# Reading a minibinder interface with a HigA antidote protein

The target is a HigA family addiction module antidote protein from Enterobacteriaceae, or possibly one domain of it.

Target sequence: MTSTKKNIPHPGVIVHGEMEYLGITDDELAQQMSLEVEILRLLIEGKCSISEEIAKKLEQAIGSTAEQWLRIQETYNARESLN

Starting minibinder, 69 residues: PSLEERIVEVVKSPEFRRLAFKFMDENRDELERIFAVADSGKPDAPREVVRMMERMPPFFRWLVREYLQ

All structures and outcomes here are computed predictions, untested by experiment.

Binder helix 5 lays Pro58, Phe59 and Trp62 across a nonpolar patch that includes target Ile8, Pro9, Ile14 and Trp69. Binder Arg61 forms a salt bridge with target Glu18, while binder Glu66 and Tyr67 rest against target Lys6. From helix 2 and the following loop, binder Phe23, Glu26 and Asn27 meet the target helix bearing Gln68, Arg71 and Thr75.

Each variant is made from, and compared with, the template: the best design so far.

## 1. Met24 to His, Phe59 to Tyr

Binder Met24 grazes target Gln68, and Phe59 sits against target Ile8, Ile14 and Ile72. If these edits are introduced, the predicted verdict is a large impairment of binding. His24 stays marginal, while Tyr59 trades target Ile8 for Pro9. A hydroxyl may suit this greasy patch poorly, though neither edit is isolated.

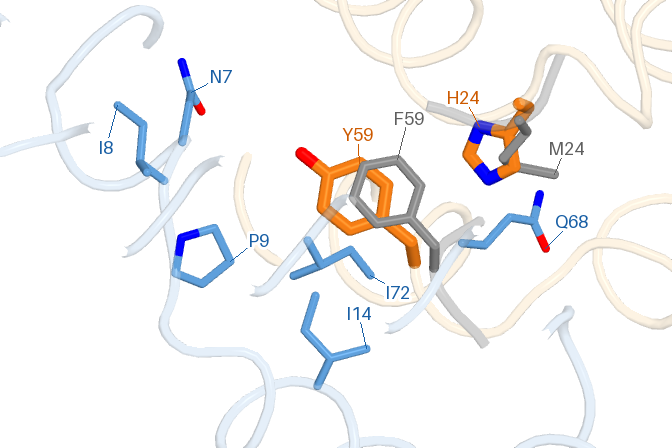
Phe59 to Tyr and Met24 to His near target Ile8, Pro9, Ile14, Gln68 and Ile72, with old side chains gray, new ones orange and target residues blue. Each close-up shows one of several predicted models, with close polar atoms joined by dashes; the description keeps to bonds found in a majority of the models.

## 2. Phe59 to Tyr, Arg65 to Gln

Binder Phe59 contacts the target isoleucines, and Arg65 only brushes target Gly17 and Glu18. The pair is predicted to be highly detrimental to binding. No reliable pose emerges, and the recurring tyrosine is the natural suspect.

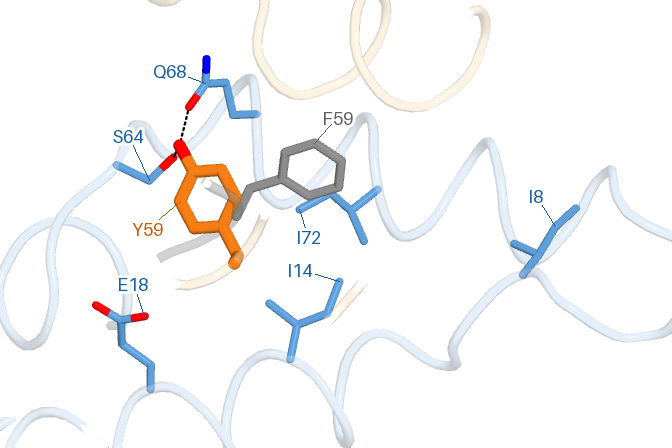
Phe59 to Tyr among target Ile8, Ile14 and Ile72.

## 3. Arg61 to Lys, Glu66 to Asn

Binder Arg61 pairs with target Glu18 and leans on Tyr21; binder Glu66 has a backbone hydrogen bond with target Lys6. Where these edits are made, modelled affinity falls steeply. The binder's placement becomes uncertain. Lysine keeps the charge, so arginine's reach and flat guanidinium may matter, although Asn66 could also contribute.

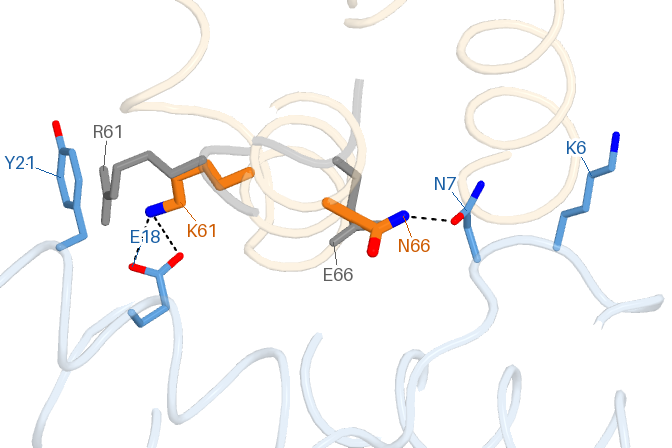
Arg61 to Lys and Glu66 to Asn beside target Lys6, Glu18 and Tyr21.

## 4. Arg18 to Glu, Phe21 to Leu

Neither residue, both in binder helix 2, steadily touches the target. Predicted affinity shows a large decline from the template. The new residues make no steady contact either, but the pose shifts: binder Val10 and Lys12 bond to the target Lys6 backbone, and Phe23 loses contacts with target Ile8, Arg71 and Thr75. The effect is presumably indirect, perhaps through the binder's own packing.

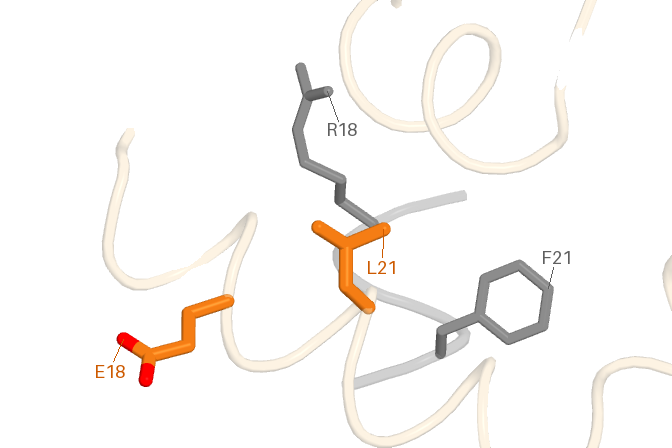
Arg18 to Glu and Phe21 to Leu, with the old binder overlaid on the new pose and no target residue near enough to draw.

## 5. Glu26 to Asp, Arg61 to Phe

Binder Glu26 bonds with target Gln68 and Arg71, and Arg61 with target Glu18. With both replaced, the computed verdict is severely impaired binding. No dependable pose remains. Aspartate is shorter and phenylalanine uncharged, so both salt bridges are plausibly at risk.

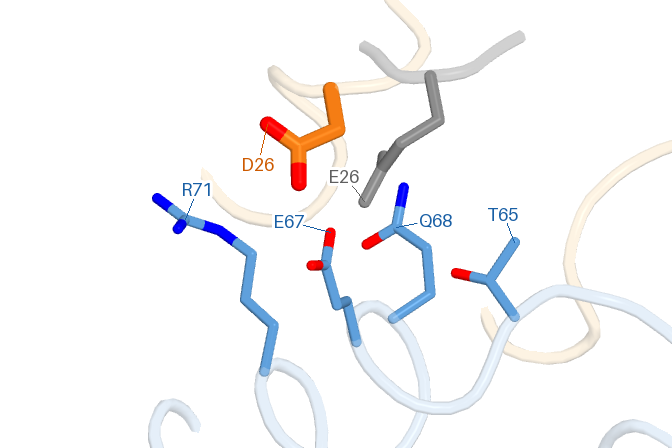
Glu26 to Asp near target Thr65, Glu67, Gln68 and Arg71.

## 6. Glu15 to Arg, Arg61 to Asp

Binder Glu15, in helix 2, has no steady partner, whereas Arg61 has target Glu18. These charge reversals are predicted to be very harmful to binding. The pose is unresolved; repulsion between Asp61 and target Glu18 is one likely cause.

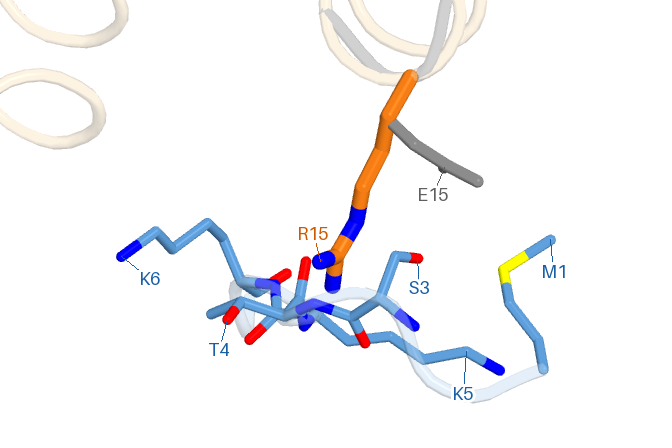
Glu15 to Arg, overlaid on the template's pose, near target Ser3, Thr4 and Lys5.

## 7. Asn27 to Glu, Phe59 to Val

Binder Asn27 hydrogen-bonds to target Gln68, and Phe59 covers the target isoleucines. With these edits, expected affinity drops. Glu27 merely skims Gln68, Val59 misses target Ile8, and binder Phe23 lets go of target Arg71. The lost bond and the smaller side chain may both contribute.

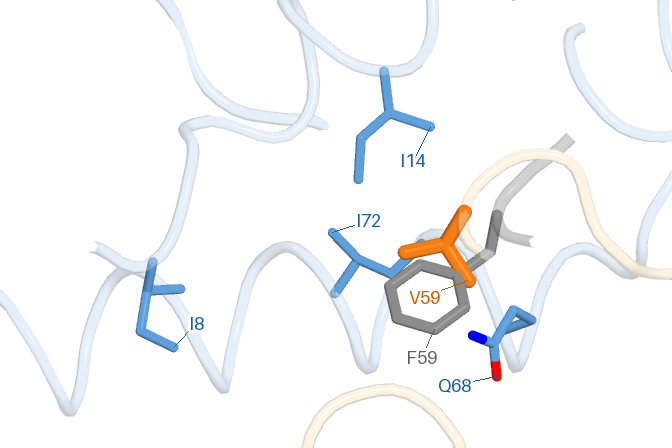
Phe59 to Val among target Ile8, Ile14 and Ile72.

## 8. Glu15 to Asp, Arg61 to Lys

Binder Glu15 lacks a lasting contact, while Arg61 engages target Glu18 and Tyr21. Computed affinity ends far below the template's. No trustworthy pose appears although both charges are conserved, again suggesting that position 61 needs more than a positive charge.

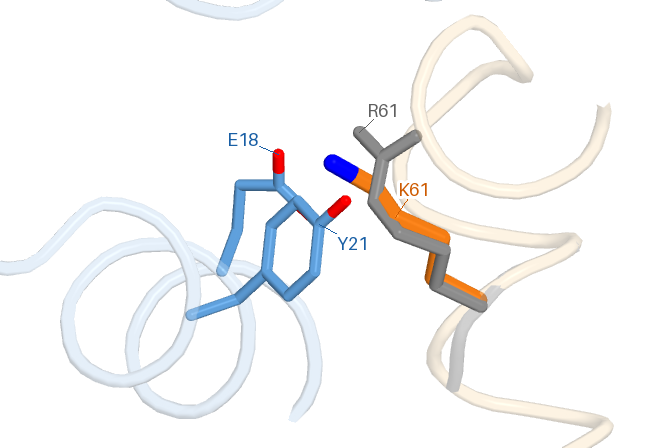
Arg61 to Lys, overlaid on the template's pose, beside target Glu18 and Tyr21.

## 9. Pro58 to Ala, Arg61 to Glu

Binder Pro58 nestles against target Glu18, Ser64 and Trp69, near the Arg61 salt bridge. If both are changed, the prediction is much weaker binding. The binder cannot be placed with confidence. Alanine offers less surface, and Glu61 probably repels target Glu18.

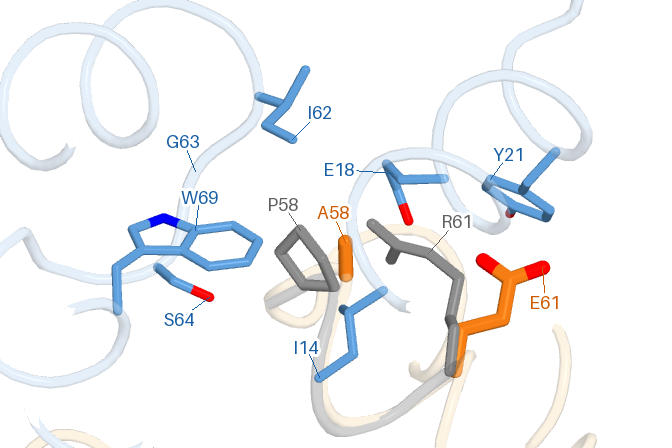
Pro58 to Ala and Arg61 to Glu, overlaid on the template's pose, near target Glu18, Tyr21, Ser64 and Trp69.

## 10. Phe23 to Tyr, Glu66 to Gln

Binder Phe23 touches target Ile8, Arg71 and Thr75, and Glu66 holds target Lys6. Applied to this binder, the edits are predicted to be strongly detrimental. Gln66 keeps its contacts, while Tyr23 loses Arg71, backbone hydrogen bond included. The added hydroxyl may be unwelcome, but its effect cannot be separated from the lost charge at 66.

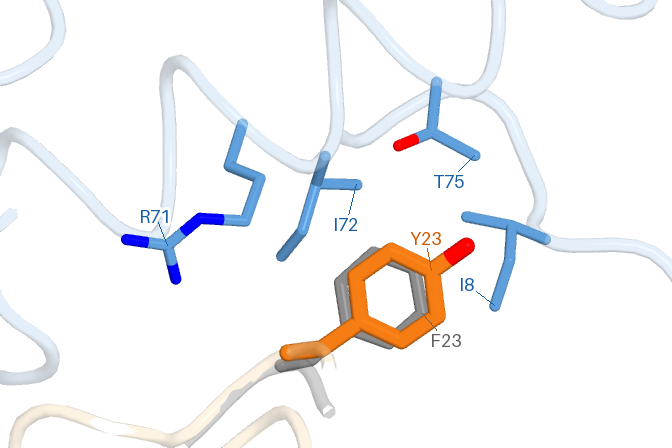
Phe23 to Tyr among target Ile8, Arg71, Ile72 and Thr75.

## 11. Leu19 to Ile, Glu54 to Asp

Binder Leu19, in helix 2, has no steady contact; Glu54, in helix 4, just reaches target Tyr21. Where these edits are made, predicted affinity climbs, and both enter the template. Asp54 hydrogen-bonds to Tyr21. Binder Ile19, Phe23 and Trp62 now meet target Leu82, and binder Glu15 bonds to target Asn83. Either the Tyr21 bond or the engaged target tail could explain the gain.

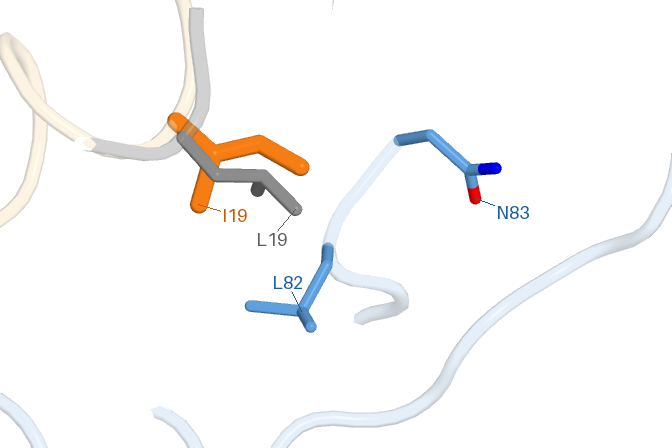
Leu19 to Ile beside target Leu82 and Asn83.

## 12. Glu15 to Asp

Binder Glu15 now lies against target Asn83 and hydrogen-bonds to it. Modelled affinity declines sharply from the template. No credible pose is found. The shorter side chain may fail to reach its partner in this particular template.

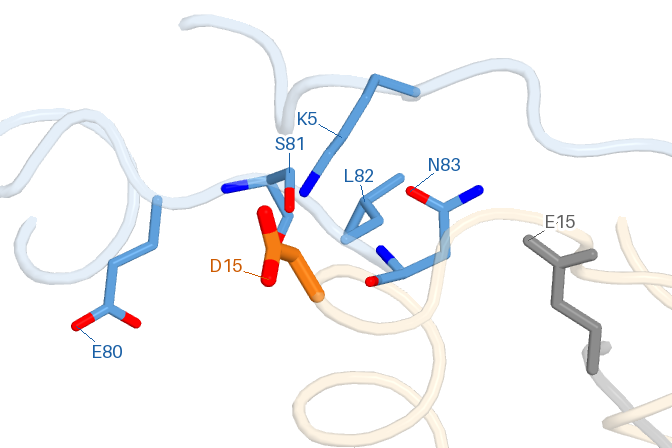
Glu15 to Asp, overlaid on the template's pose, near target Lys5, Leu82 and Asn83.

## 13. Asp25 to Pro

Binder Asp25 lies in the loop after helix 2, without a steady target partner. If proline is introduced, the predicted verdict is improved binding, and the edit is kept. Pro25 rests on target Arg71, while binder Ile19 gains target Asn83 and binder Leu63 gains target Leu82. Binder Glu26 loses a hydrogen bond to target Thr65. Proline probably adds packing surface while stiffening the loop.

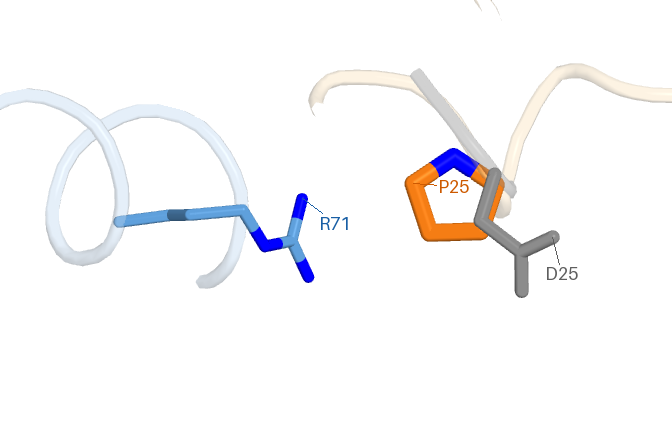
Asp25 to Pro beside target Arg71.

## 14. Phe23 to Tyr, Glu66 to Gln

Binder Phe23 now touches target Leu82 as well, and Glu66 leans on target Lys6. Here the pair is predicted to be detrimental to binding. Tyr23 retains every contact, including Arg71, and Gln66 adds a backbone hydrogen bond to Lys6. These local contacts do not explain the decline, though some packing against target Leu82 and Asn83 disappears elsewhere.

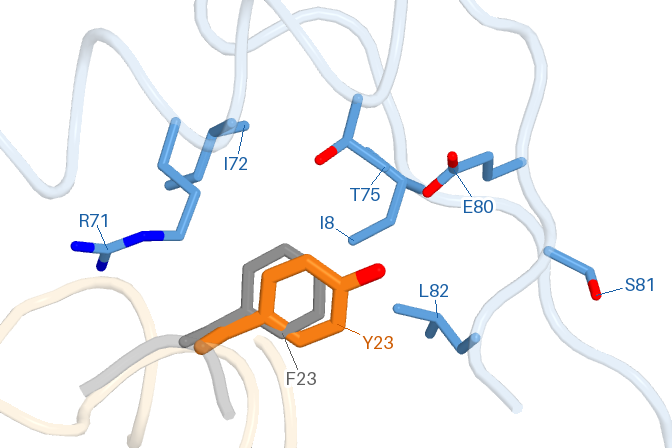
Phe23 to Tyr among target Ile8, Arg71, Thr75 and Leu82.

## 15. Arg61 to Asn, Arg65 to Pro

Binder Arg61 still holds target Glu18 and Tyr21, and Arg65 grazes that tyrosine. With these edits, computed affinity plunges. The pose is uncertain. Asparagine cannot form the salt bridge, and proline likely distorts helix 5.

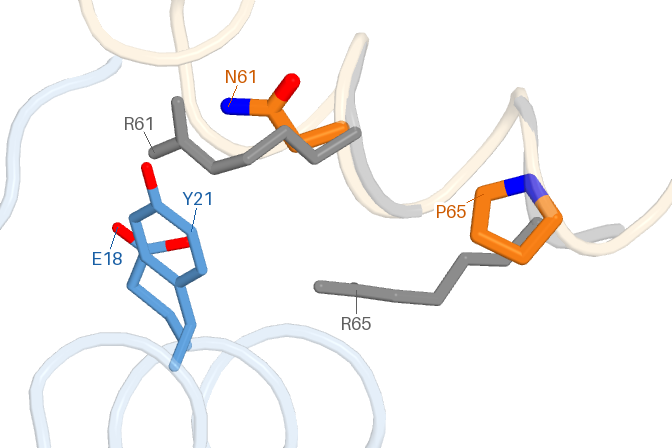
Arg61 to Asn and Arg65 to Pro, overlaid on the template's pose, near target Glu18 and Tyr21.

## 16. Arg18 to Glu, Lys22 to Gln

In binder helix 2, Arg18 has no steady contact and Lys22 brushes target Arg71. Predicted affinity improves over the template, and both edits are carried forward. Binder Glu18 rests on target Thr2, while Gln22 stays peripheral. Binder Phe23 gains target Ile72, and Phe59 and Trp62 gain target Ile8, as contacts with the target's tail recede.

Less positive charge may suit a surface bearing lysines and arginine. Variant 4 shares Arg18 to Glu, so its decline may owe more to Phe21 to Leu, although the templates differ.

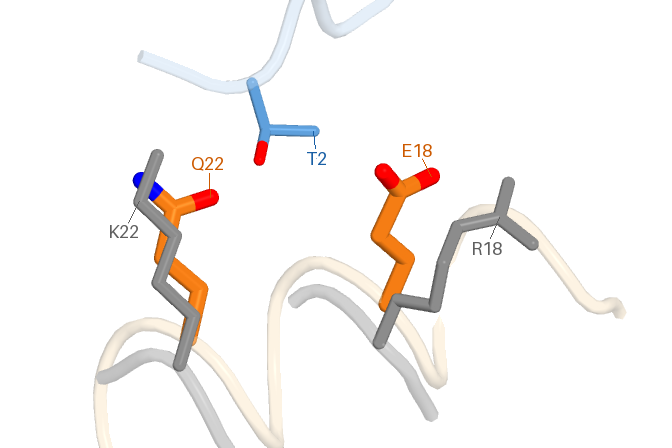
Lys22 to Gln and Arg18 to Glu near target Thr2.

## 17. Glu15 to Asp, Phe23 to Gln

Binder Glu15 now bonds to the target Lys5 backbone, and Phe23 touches target Ile8, Arg71, Ile72 and Thr75. With both edits, predicted binding is about unchanged, and the template stays. Asp15 hydrogen-bonds to target Ser3, and binder Glu18 forms a salt bridge with target Lys5. Gln23 keeps Ile8 and Arg71 and hydrogen-bonds to Thr75. New polar contacts seem to offset lost packing, so the cost of Asp15 appears to depend on context.

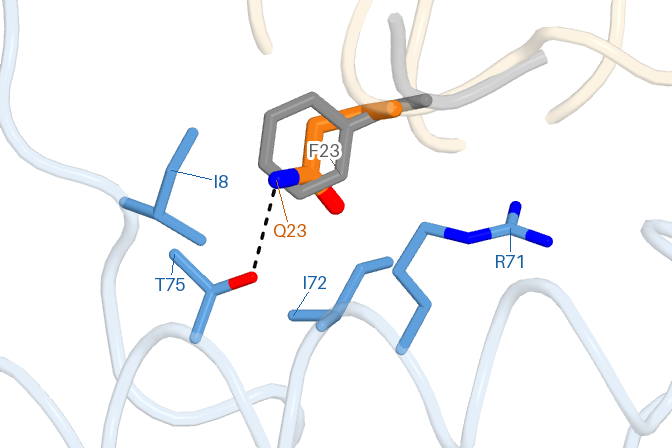
Phe23 to Gln among target Ile8, Arg71, Ile72 and Thr75.

## What this target wants from a binder

The best design is variant 16, predicted to bind far better than the start, with a confidently modelled interface. It carries Arg18 to Glu, Leu19 to Ile, Lys22 to Gln, Asp25 to Pro and Glu54 to Asp.

Final sequence: PSLEERIVEVVKSPEFREIAFQFMPENRDELERIFAVADSGKPDAPREVVRMMDRMPPFFRWLVREYLQ

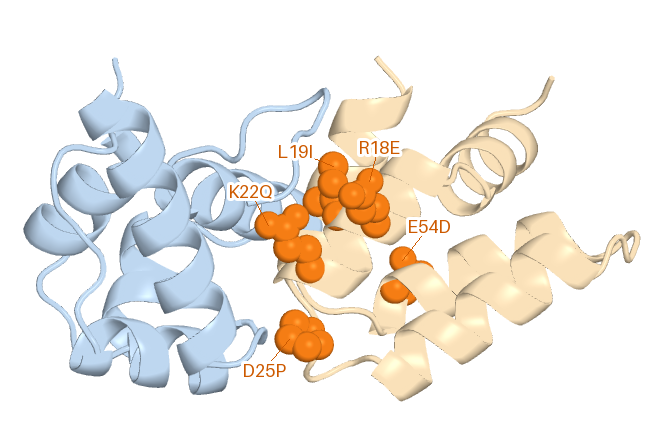
The final complex, with the target pale blue, the binder pale orange and side chains that differ from the start as orange spheres.

The predictions favor a nonpolar core of binder Pro58, Phe59 and Trp62 over target Ile8, Pro9, Ile14, Trp69 and Ile72. Beside it, they favor arginine at binder position 61, facing target Glu18 and Tyr21. Every variant replacing it loses a reliable pose, though each carries a second edit.

Around target Gln68 and Arg71, the favored binder loop offers rigid Pro25, acidic Glu26 and hydrogen-bonding Asn27. Binder position 23 suits phenylalanine, with glutamine tolerated alongside Asp15. Ile19 with Asp54, and Glu18 with Gln22, are favored as pairs.

The predictions argue against tyrosine or valine at binder position 59, Tyr23 with Gln66, and possibly Leu21 or Pro65, all seen only in paired edits. Shortening binder Glu15 alone is also risky: even a conservative edit can carry a large predicted cost.